# Substitutions in an antibody against a dodecin domain protein

How can a binder grip a surface where a glycine-bearing strand runs beside a helix? Glycines offer no side chains to hold, backbone groups need well-aligned hydrogen bonds, and the surrounding residues mix grease with charge. This is the problem posed by a dodecin domain-containing protein from an Acidimicrobiia bacterium.

Target sequence: MNAVTKTVRLSGGSERSIEDAISTVLARAATSIEDIASFEIVRVGGEVSPSGVPSSYDVTLDITFNVRENP

Starting antibody Fv: VH: EVQLVESGGGLIQPGGSLRLSCSASEFTVSDHLMTWVRQAPGKGLEWVSIIDQEGNINYADSVKGRFSISRDDSRNTLYLQMNSLRAEDTAVYYCARLYDPYNISPHSEPKDIWGQGTMVTVSS VL: QSALTQPPSASGSPGQSVTISCTGTRSDGKGYNFISWYQQHPGKAPKLIISENDKRPSGVPARFSGSKSGNRASLTVSGLQTEDEADYYCSSYLLLENRLVFGTGTKVTVL

Structure prediction before any mutation:
């Protein structure tokens, strides 16, 4: 299928890992977006606990998906 | 406290213009999904306009070309410029920060912030 | 907003349950993925009482519950109390369209 692509920028987070944060954002996007083709990490960050360890992770993704432009 | 306060409503003649302001306290407007929603007297809620975290804007068909949403980061304020006003634009206008189910942090909980509304009356 | 239809009214006696439907379709074949419910008392701003079909924000009484199956969402108010007399709206944010849709509204009367 030769489709025009579109990109949306979405953010989300996880208390477990960067990979889980990515998976969470993609899963929520998939509830409304069919045919997600790829993602690119725009930004990764997180919070640090008083003991000096990461306590949460947040990501911002550019999510690219295929659409049919104007049938 | 976290709040939104609308201002700028009033009585205007058809064809006139008004600008509504929505001042935010204790959060940054440009980080959130922000919207204008109106309610004509005795009627239901009607979406007017929205601006997302990336600055993408959209309008209801009934106001497209007449209304313009914007924000001023230095004043932490959302605006609705209303031109070519008509009688059917008579309503209470609410500004809101919407919970966005697509942009969720680990500490997010479903929570909207709504202002108290400002009344716009368009009448000869 | 051509998309979300609610009954115009519903009523019940204190202690009874009331269920409000919210039915919608989209021309693109997609459903509404996340439905929110708002409560509005006269002269007040809307208050979010259900998000993401069935999630209850902090501070909302447990007697409010939501569900969704296909293109039909429901709000149930169990153990009806006099303060539950209000207007109720379903709503959805459409991500790709960057737009918000409200239901037609339901006036709940406590008898």
């Amino acid at each position: 299928m030769n489709a025009v692509t579109k990109t949306v920028r979405l953010s989300g987070g996880s208390e477990r890992s960067i990979e889980d944060a990515i998976s969470t954002v993609l899963a929520r996007a998939a509830t409304s977006i069919e045919d997600i083709a790829s993602f690119e990490i725009v930004r990764v960050g997180g919070e640090v606990s008083p003991s000096g360890v990461p306590s949460s992770y947040d990501v911002t993704l550019d999510i690219t998906f295929n659409v049919r432009e104007n049938p | 406290e976290v709040q939104l306060v609308e201002s700028g409503g009033g009585l205007i003649q058809p064809g006139g213009s008004l600008r509504l302001s929505c001042s935010a306290s204790e959060f940054t407007v440009s980080d959130h999904l922000m919207t204008w929603v109106r309610q004509a007297p005795g009627k239901g809620l009607e979406w007017v306009s929205i601006i997302d975290q990336e600055g993408n804007i959209n309008y209801a068909d009934s106001v497209k070309g007449r209304f313009s949403i914007s924000r001023d980061d230095s004043r932490n304020t959302l605006y609705l410029q209303m031109n070519s006003l008509r009688a059917e634009d008579t309503a209470v206008y609410y500004c809101a920060r919407l919970y966005d189910p697509y942009n969720i942090s680990p500490h997010s909980e479903p929570k909207d912030i709504w202002g108290q509304g400002t009344m716009v009356t368009v009448s000869s | 907003q051509s998309a979300l239809t609610q009954p115009p009214s519903a009523s019940g006696s204190p202690g009874q349950s009331v269920t409000i439907s919210c039915t919608g379709t989209r021309s693109d074949g997609k459903g509404y993925n996340f439905i929110s419910w708002y409560q509005q008392h006269p002269g007040k701003a809307p208050k979010l009482i259900i998000s993401e079909n069935d999630k209850r924000p902090s501070g909302v009484p447990a007697r409010f519950s939501g569900s969704k199956s296909g293109n039909r969402a429901s709000l149930t108010v169990s153990g009806l109390q006099t303060e539950d007399e209000a207007d109720y709206y379903c709503s959805s944010y459409l991500l790709l369209e960057n737009r918000l849709v409200f239901g037609t509204g339901t006036k709940v009367t406590v008898l």

Every structure and binding outcome here comes from computation, not measurement. H: and L: mark the binder's heavy and light chains, and unprefixed residues belong to the target. Numbering is sequential along each chain. Each variant is compared with the parent sequence, the best design so far, which changes only where stated.

## H:N103F

Is H:N103F likely to make the binder stickier toward the target?

Prediction: No, likely far less sticky. In CDR-H3, H:Asn103 rests against Leu10 and hydrogen-bonds to the Ser11 backbone. With phenylalanine, no reliable complex emerges. Its ring cannot make that bond and may be too bulky here.

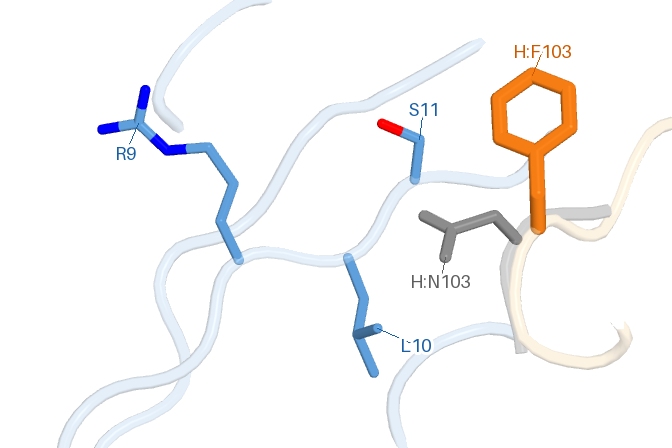
H:N103F near Arg9, Leu10 and Ser11, with the old side chain gray, the new one orange and target residues blue. Only one of the repeated predictions is pictured each time, with dashes for its possible hydrogen bonds; a bond that most other predictions lack is treated as absent in the text.

## H:H107T

Suppose someone swaps in H:H107T. Would that be an upgrade for predicted binding?

Prediction: No, more of a wash. H:His107 in CDR-H3 hydrogen-bonds to Glu47, whereas the shorter threonine only grazes Glu15. The Glu47 bond therefore seems dispensable.

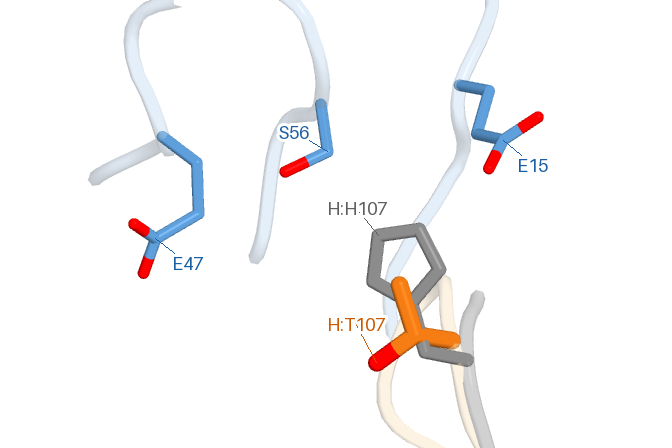
H:H107T with Glu15, Glu47 and Ser56.

## H:S105K

Is H:S105K bad news for modelled binding?

Prediction: No, neither good nor bad. Serine and lysine alike just brush Gly13 from CDR-H3, so the added charge appears to find no partner. Nearby, H:His107 shifts its hydrogen bond from Glu47 to Glu15.

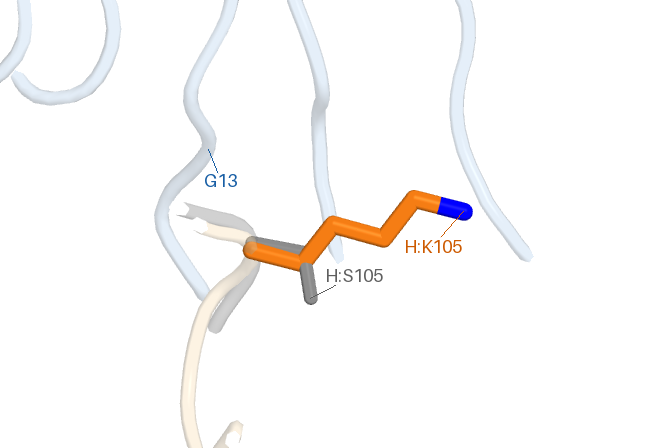
H:S105K beside Gly13.

## L:L95Y

Is the binder expected to bind better with L:L95Y?

Prediction: No, far worse. L:Leu95 in CDR-L3 makes a nonpolar contact with Leu10. The tyrosine variant cannot be placed on the target with confidence. A rigid ring with a polar tip may suit this greasy spot poorly.

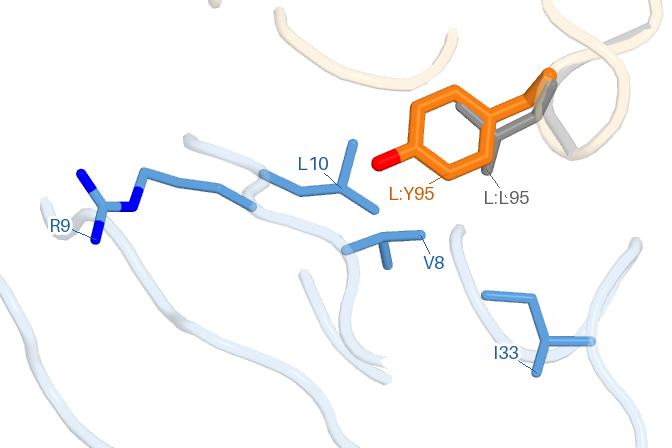
L:L95Y laid onto the parent sequence's pose, with Val8, Arg9, Leu10 and Ile33.

## L:K30R

Does L:K30R leave predicted binding unchanged?

Prediction: Yes, essentially unchanged. L:Lys30 in CDR-L1 skims Ser32 and Glu34, and arginine skims only Ser32. H:His107 loses its Glu47 bond. Exchanging positive side chains at the rim apparently matters little.

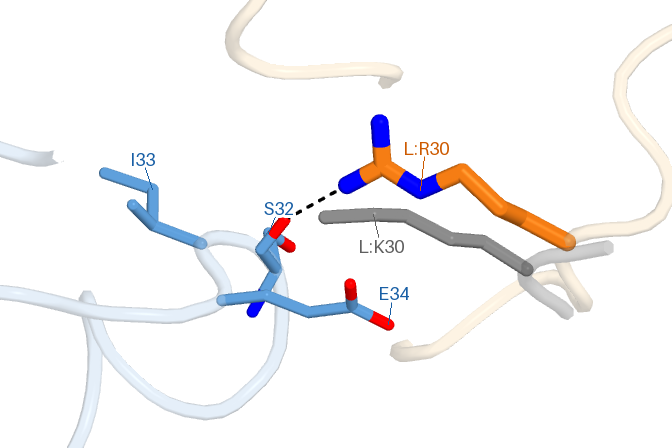
L:K30R near Ser32, Ile33 and Glu34.

## L:L95W

Is L:L95W likely to make the binder stickier?

Prediction: No, likely less sticky. Tryptophan keeps leucine's contact with Leu10 and adds Val8, Ala29, Ser32 and Ile33. However, H:Tyr102 loses its packing against Leu10 and Ser32, and H:Ile104 loses its backbone bond to Ser11. The large ring seems to gain ground at the expense of CDR-H3.

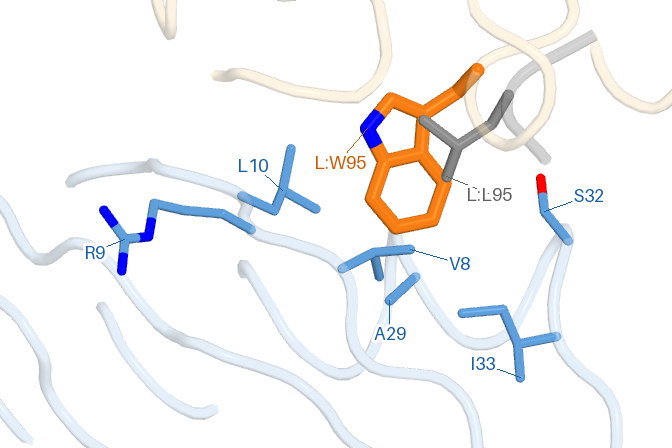
L:L95W among Val8, Arg9, Leu10, Ala29, Ser32 and Ile33.

## L:N33D

Suppose L:N33D goes in. Would predicted binding get an upgrade?

Prediction: No, more of a wash. Like L:Asn33 in CDR-L1, aspartate leans on Thr31 and hydrogen-bonds to Ser32. The bond to the Thr31 backbone disappears, as does that between H:His107 and Glu47. Similar shape and new packing against Ser32 may compensate.

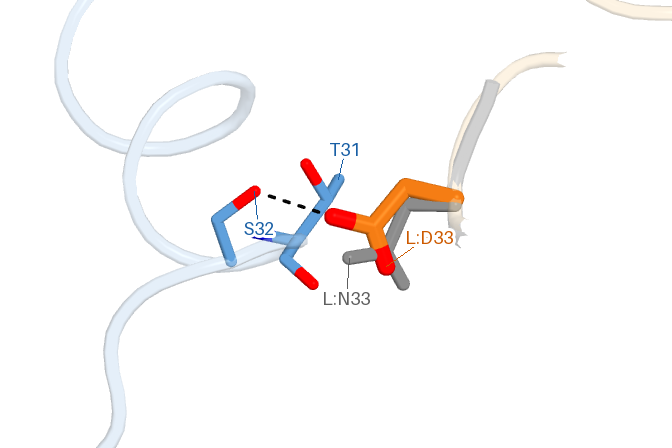
L:N33D beside Thr31 and Ser32.

## H:E54N

Is H:E54N bad news for computed binding?

Prediction: No, neither good nor bad. H:Glu54 in CDR-H2 lies against Arg9. Asparagine keeps that contact and adds a hydrogen bond to the Arg9 backbone, perhaps offsetting the loss of a negative charge near arginine.

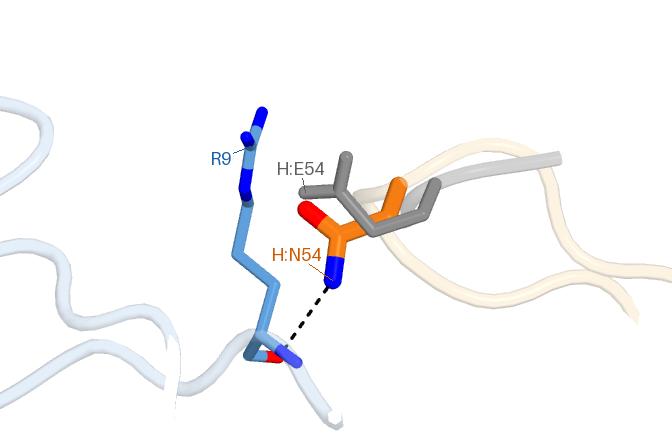
H:E54N beside Arg9.

## L:L95P

Is the binder predicted to bind better with L:L95P?

Prediction: No, far worse. Leucine reaches Leu10, but the proline variant yields no trustworthy bound arrangement. Proline has less reach and constrains the backbone, so it may both abandon that contact and distort CDR-L3.

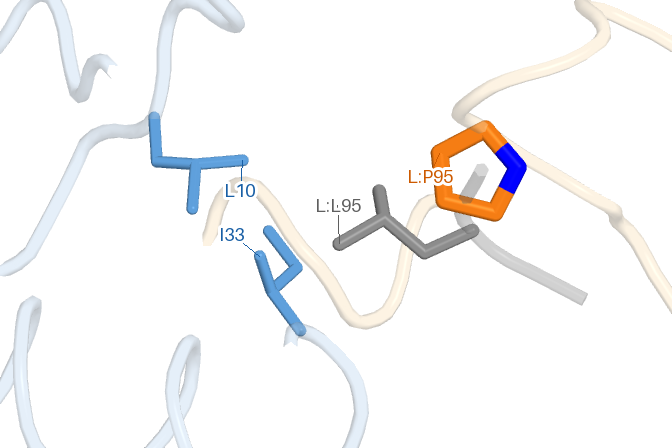
L:L95P with Leu10 and Ile33.

## H:I104F

Does H:I104F leave modelled binding unchanged?

Prediction: No, binding goes up. H:Ile104 in CDR-H3 pairs its backbone with Ser11 and Gly13 but packs only against Arg28. Phenylalanine keeps the Ser11 bond and the Arg28 contact while also covering Gly12, Gly13, Thr24 and Val25.

Glycines leave room for a flat ring to lie close to the backbone, and this one spans strand and helix. That fit plausibly outweighs losing the Gly13 bond and the contact of H:Glu54 with Arg9. H:His107 also gains a bond to Glu15. This variant becomes the parent sequence.

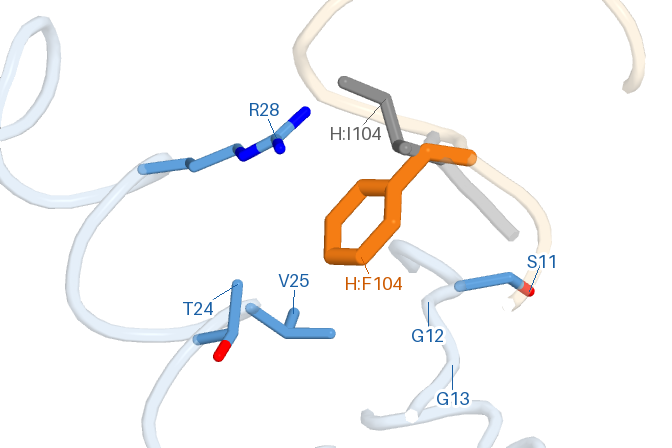
H:I104F among Ser11, Gly12, Gly13, Thr24, Val25 and Arg28.

## L:F34M

Is L:F34M likely to make the binder stickier toward the target?

Prediction: Yes, likely stickier. In the current parent sequence, L:Phe34 of CDR-L1 only grazes Arg28 and Thr31. Methionine settles against Thr31, perhaps because a flexible chain follows the helix surface more closely than a rigid ring. The substitution is carried forward.

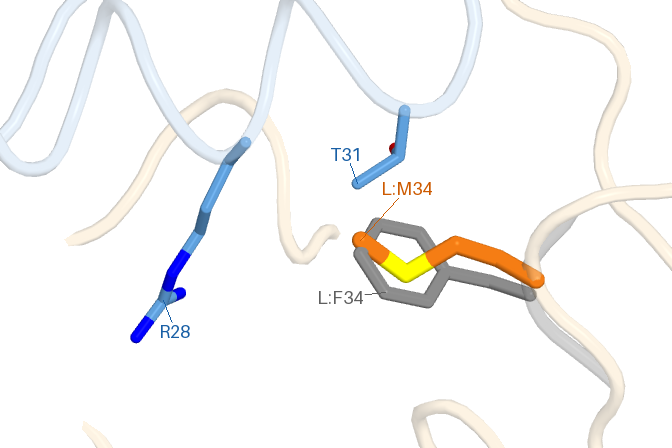
L:F34M beside Arg28 and Thr31.

## H:Y102F

Suppose someone swaps in H:Y102F. Would that upgrade predicted binding?

Prediction: No, more of a wash. Either ring at this CDR-H3 position nestles against Leu10, Arg28, Ala29 and Ser32. Removing the hydroxyl costs hydrogen bonds to Thr31 and Ser32, while H:Phe102 (through its backbone) and H:Asn103 each gain one to Ser11. The ring seems to matter more than its hydroxyl, though the parent sequence keeps tyrosine.

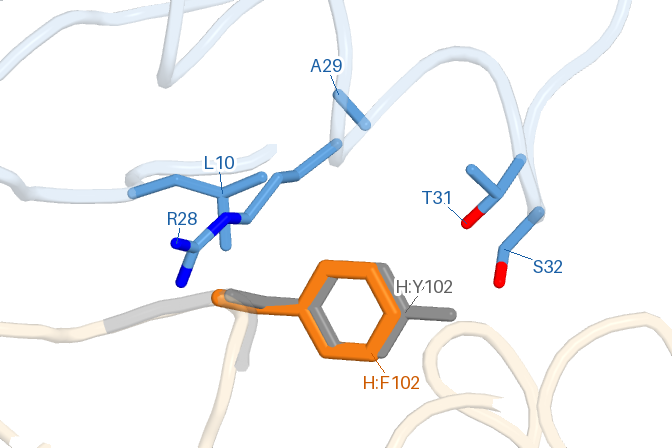
H:Y102F with Leu10, Arg28, Ala29, Thr31 and Ser32.

## H:F104M

Is H:F104M bad news for expected binding?

Prediction: Yes, very bad news. Methionine makes backbone bonds to Ser11 and Gly13 and still meets Arg28, but gives up packing against Gly12, Gly13, Thr24 and Val25. H:Tyr99 and H:Pro101 also lose hydrogen bonds to Arg28. A nonpolar chain is apparently no replacement for the ring's broad face.

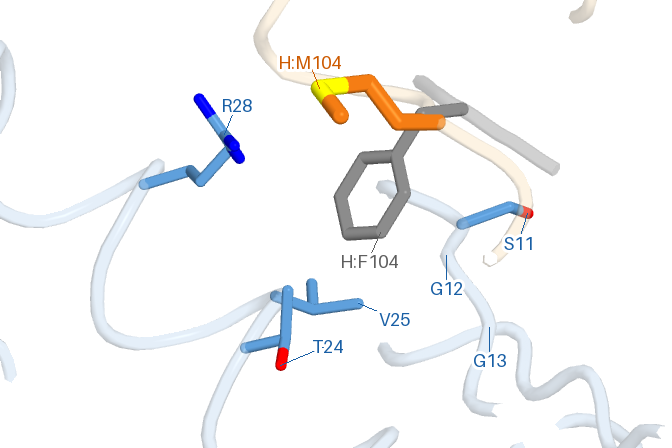
H:F104M among Ser11, Gly12, Gly13, Thr24, Val25 and Arg28.

## H:P106R

Is the binder expected to bind better with H:P106R?

Prediction: No, far worse. H:Pro106 in CDR-H3 sits against Gly13, Ser14 and Ser56. Arginine leaves the first two, reaches Gly46 and Tyr57, hydrogen-bonds to Ser56 and forms salt bridges with Glu47 and Asp58. Meanwhile, H:His107 lets go of Glu15.

The contacts alone do not explain so large a drop. Proline may hold the loop in shape, and surface salt bridges often barely repay the cost of shedding water.

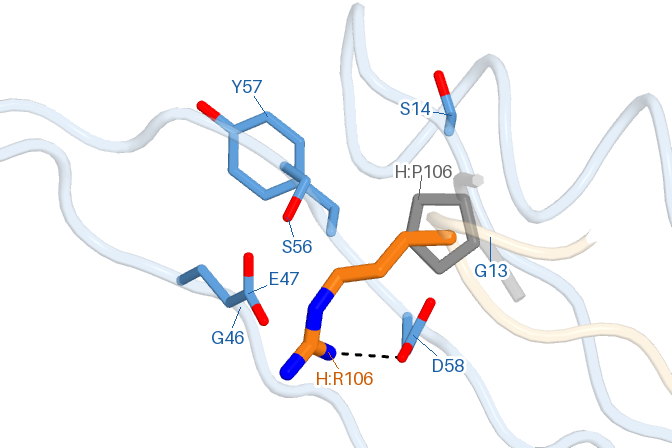
H:P106R with Gly13, Ser14, Gly46, Glu47, Ser56, Tyr57 and Asp58.

## H:P101Y

Does H:P101Y leave computed binding unchanged?

Prediction: No, binding goes up. H:Pro101 in CDR-H3 holds Arg28 through a backbone hydrogen bond. Tyrosine preserves it and also lies against that arginine. Aromatic rings pair well with arginine, which may more than repay the lost bond between H:Tyr99 and Arg28. The substitution joins the parent sequence.

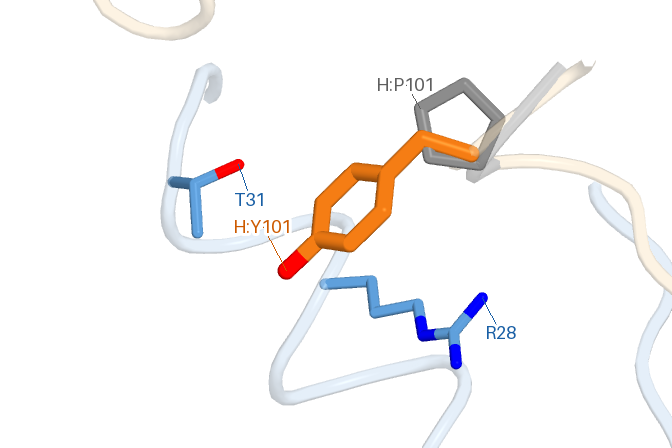
H:P101Y beside Arg28 and Thr31.

## H:F104Y

Is H:F104Y likely to make the binder stickier?

Prediction: No, likely less sticky. Tyrosine keeps both backbone bonds and the contacts with Thr24 and Arg28, but no longer presses against Gly12, Gly13 or Val25. Its hydroxyl may push the ring out of a snug seat. New salt bridges from H:Glu54 to Arg9 and Arg43 apparently cannot compensate.

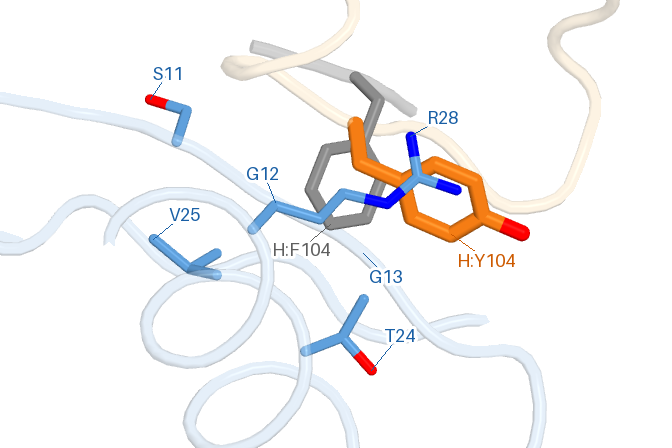
H:F104Y among Ser11, Gly12, Gly13, Thr24, Val25 and Arg28.

## H:Y102G

Suppose H:Y102G goes in. Would that be an upgrade for modelled binding?

Prediction: No, a steep downgrade. H:Tyr102 rests against Arg28, Ala29 and Ser32 and hydrogen-bonds to Thr31 and Ser32. With glycine, no dependable complex is found. Removing the side chain probably leaves a gap and loosens the loop.

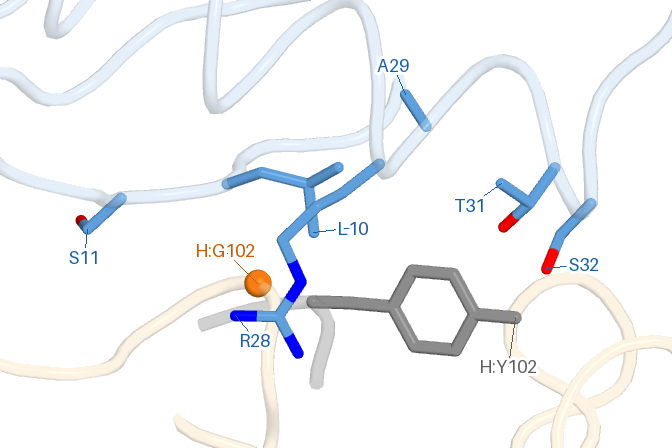
H:Y102G with Leu10, Ser11, Arg28, Ala29, Thr31 and Ser32.

## H:F104P

Is H:F104P bad news for predicted binding?

Prediction: Yes, very bad news. Proline keeps the Gly13 backbone bond but packs against only Gly12 and Arg28. The Ser11 bond vanishes, consistent with proline's lack of an amide hydrogen, and H:Tyr102 loses its Thr31 bond. Losing both the ring and part of the backbone pairing probably explains the fall.

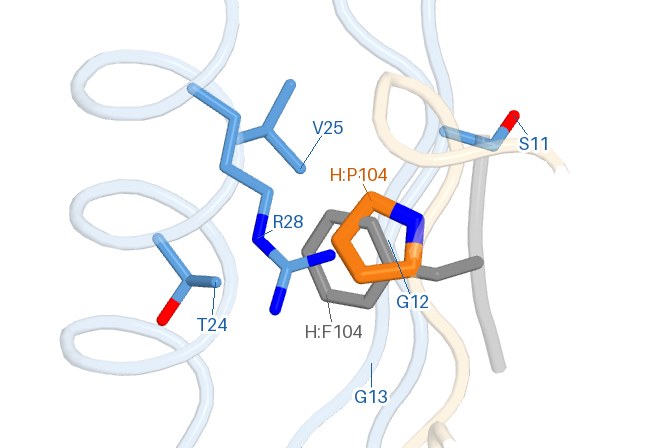
H:F104P among Ser11, Gly12, Gly13, Thr24, Val25 and Arg28.

## The resulting design

The best design combines H:I104F, L:F34M and H:P101Y, and is predicted to bind far better than the start, with a confidently modelled interface.

Final sequence: VH: EVQLVESGGGLIQPGGSLRLSCSASEFTVSDHLMTWVRQAPGKGLEWVSIIDQEGNINYADSVKGRFSISRDDSRNTLYLQMNSLRAEDTAVYYCARLYDYYNFSPHSEPKDIWGQGTMVTVSS VL: QSALTQPPSASGSPGQSVTISCTGTRSDGKGYNMISWYQQHPGKAPKLIISENDKRPSGVPARFSGSKSGNRASLTVSGLQTEDEADYYCSSYLLLENRLVFGTGTKVTVL

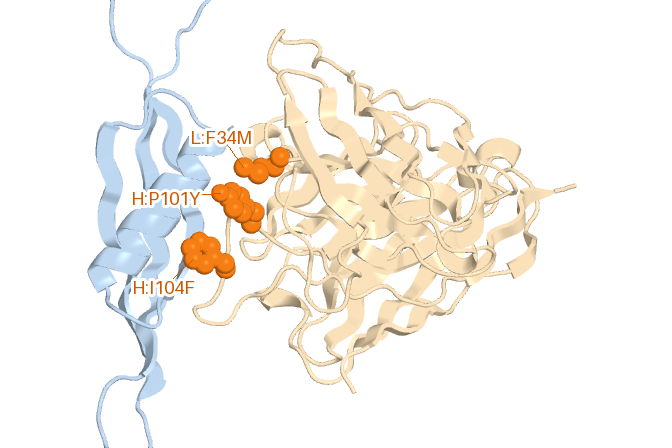
The whole final complex, with the target pale blue, the binder pale orange and side chains that differ from the start as orange spheres.

## What this target wants from a binder

The predictions favor a CDR-H3 that bonds to the strand's backbone while laying aromatic rings against the helix. H:Phe104 does both, covering Gly12, Gly13 and Val25 as isoleucine, methionine, tyrosine and proline do not. H:Tyr101 adds packing against Arg28, and either tyrosine or phenylalanine serves at H:102. Small, polar H:Asn103 and rigid H:Pro106 look worth keeping, though each faces only one alternative here.

On the light chain, the predictions favor flexible L:Met34 against Thr31 and medium-sized, nonpolar L:Leu95 beside Leu10. They disfavor tyrosine, tryptophan or proline at L:95, glycine at H:102, phenylalanine at H:103 and arginine at H:106. The polar swaps at H:54, H:105, H:107, L:30 and L:33 change little, and extra contacts or salt bridges bring no predicted gain when the central loop loses its fit.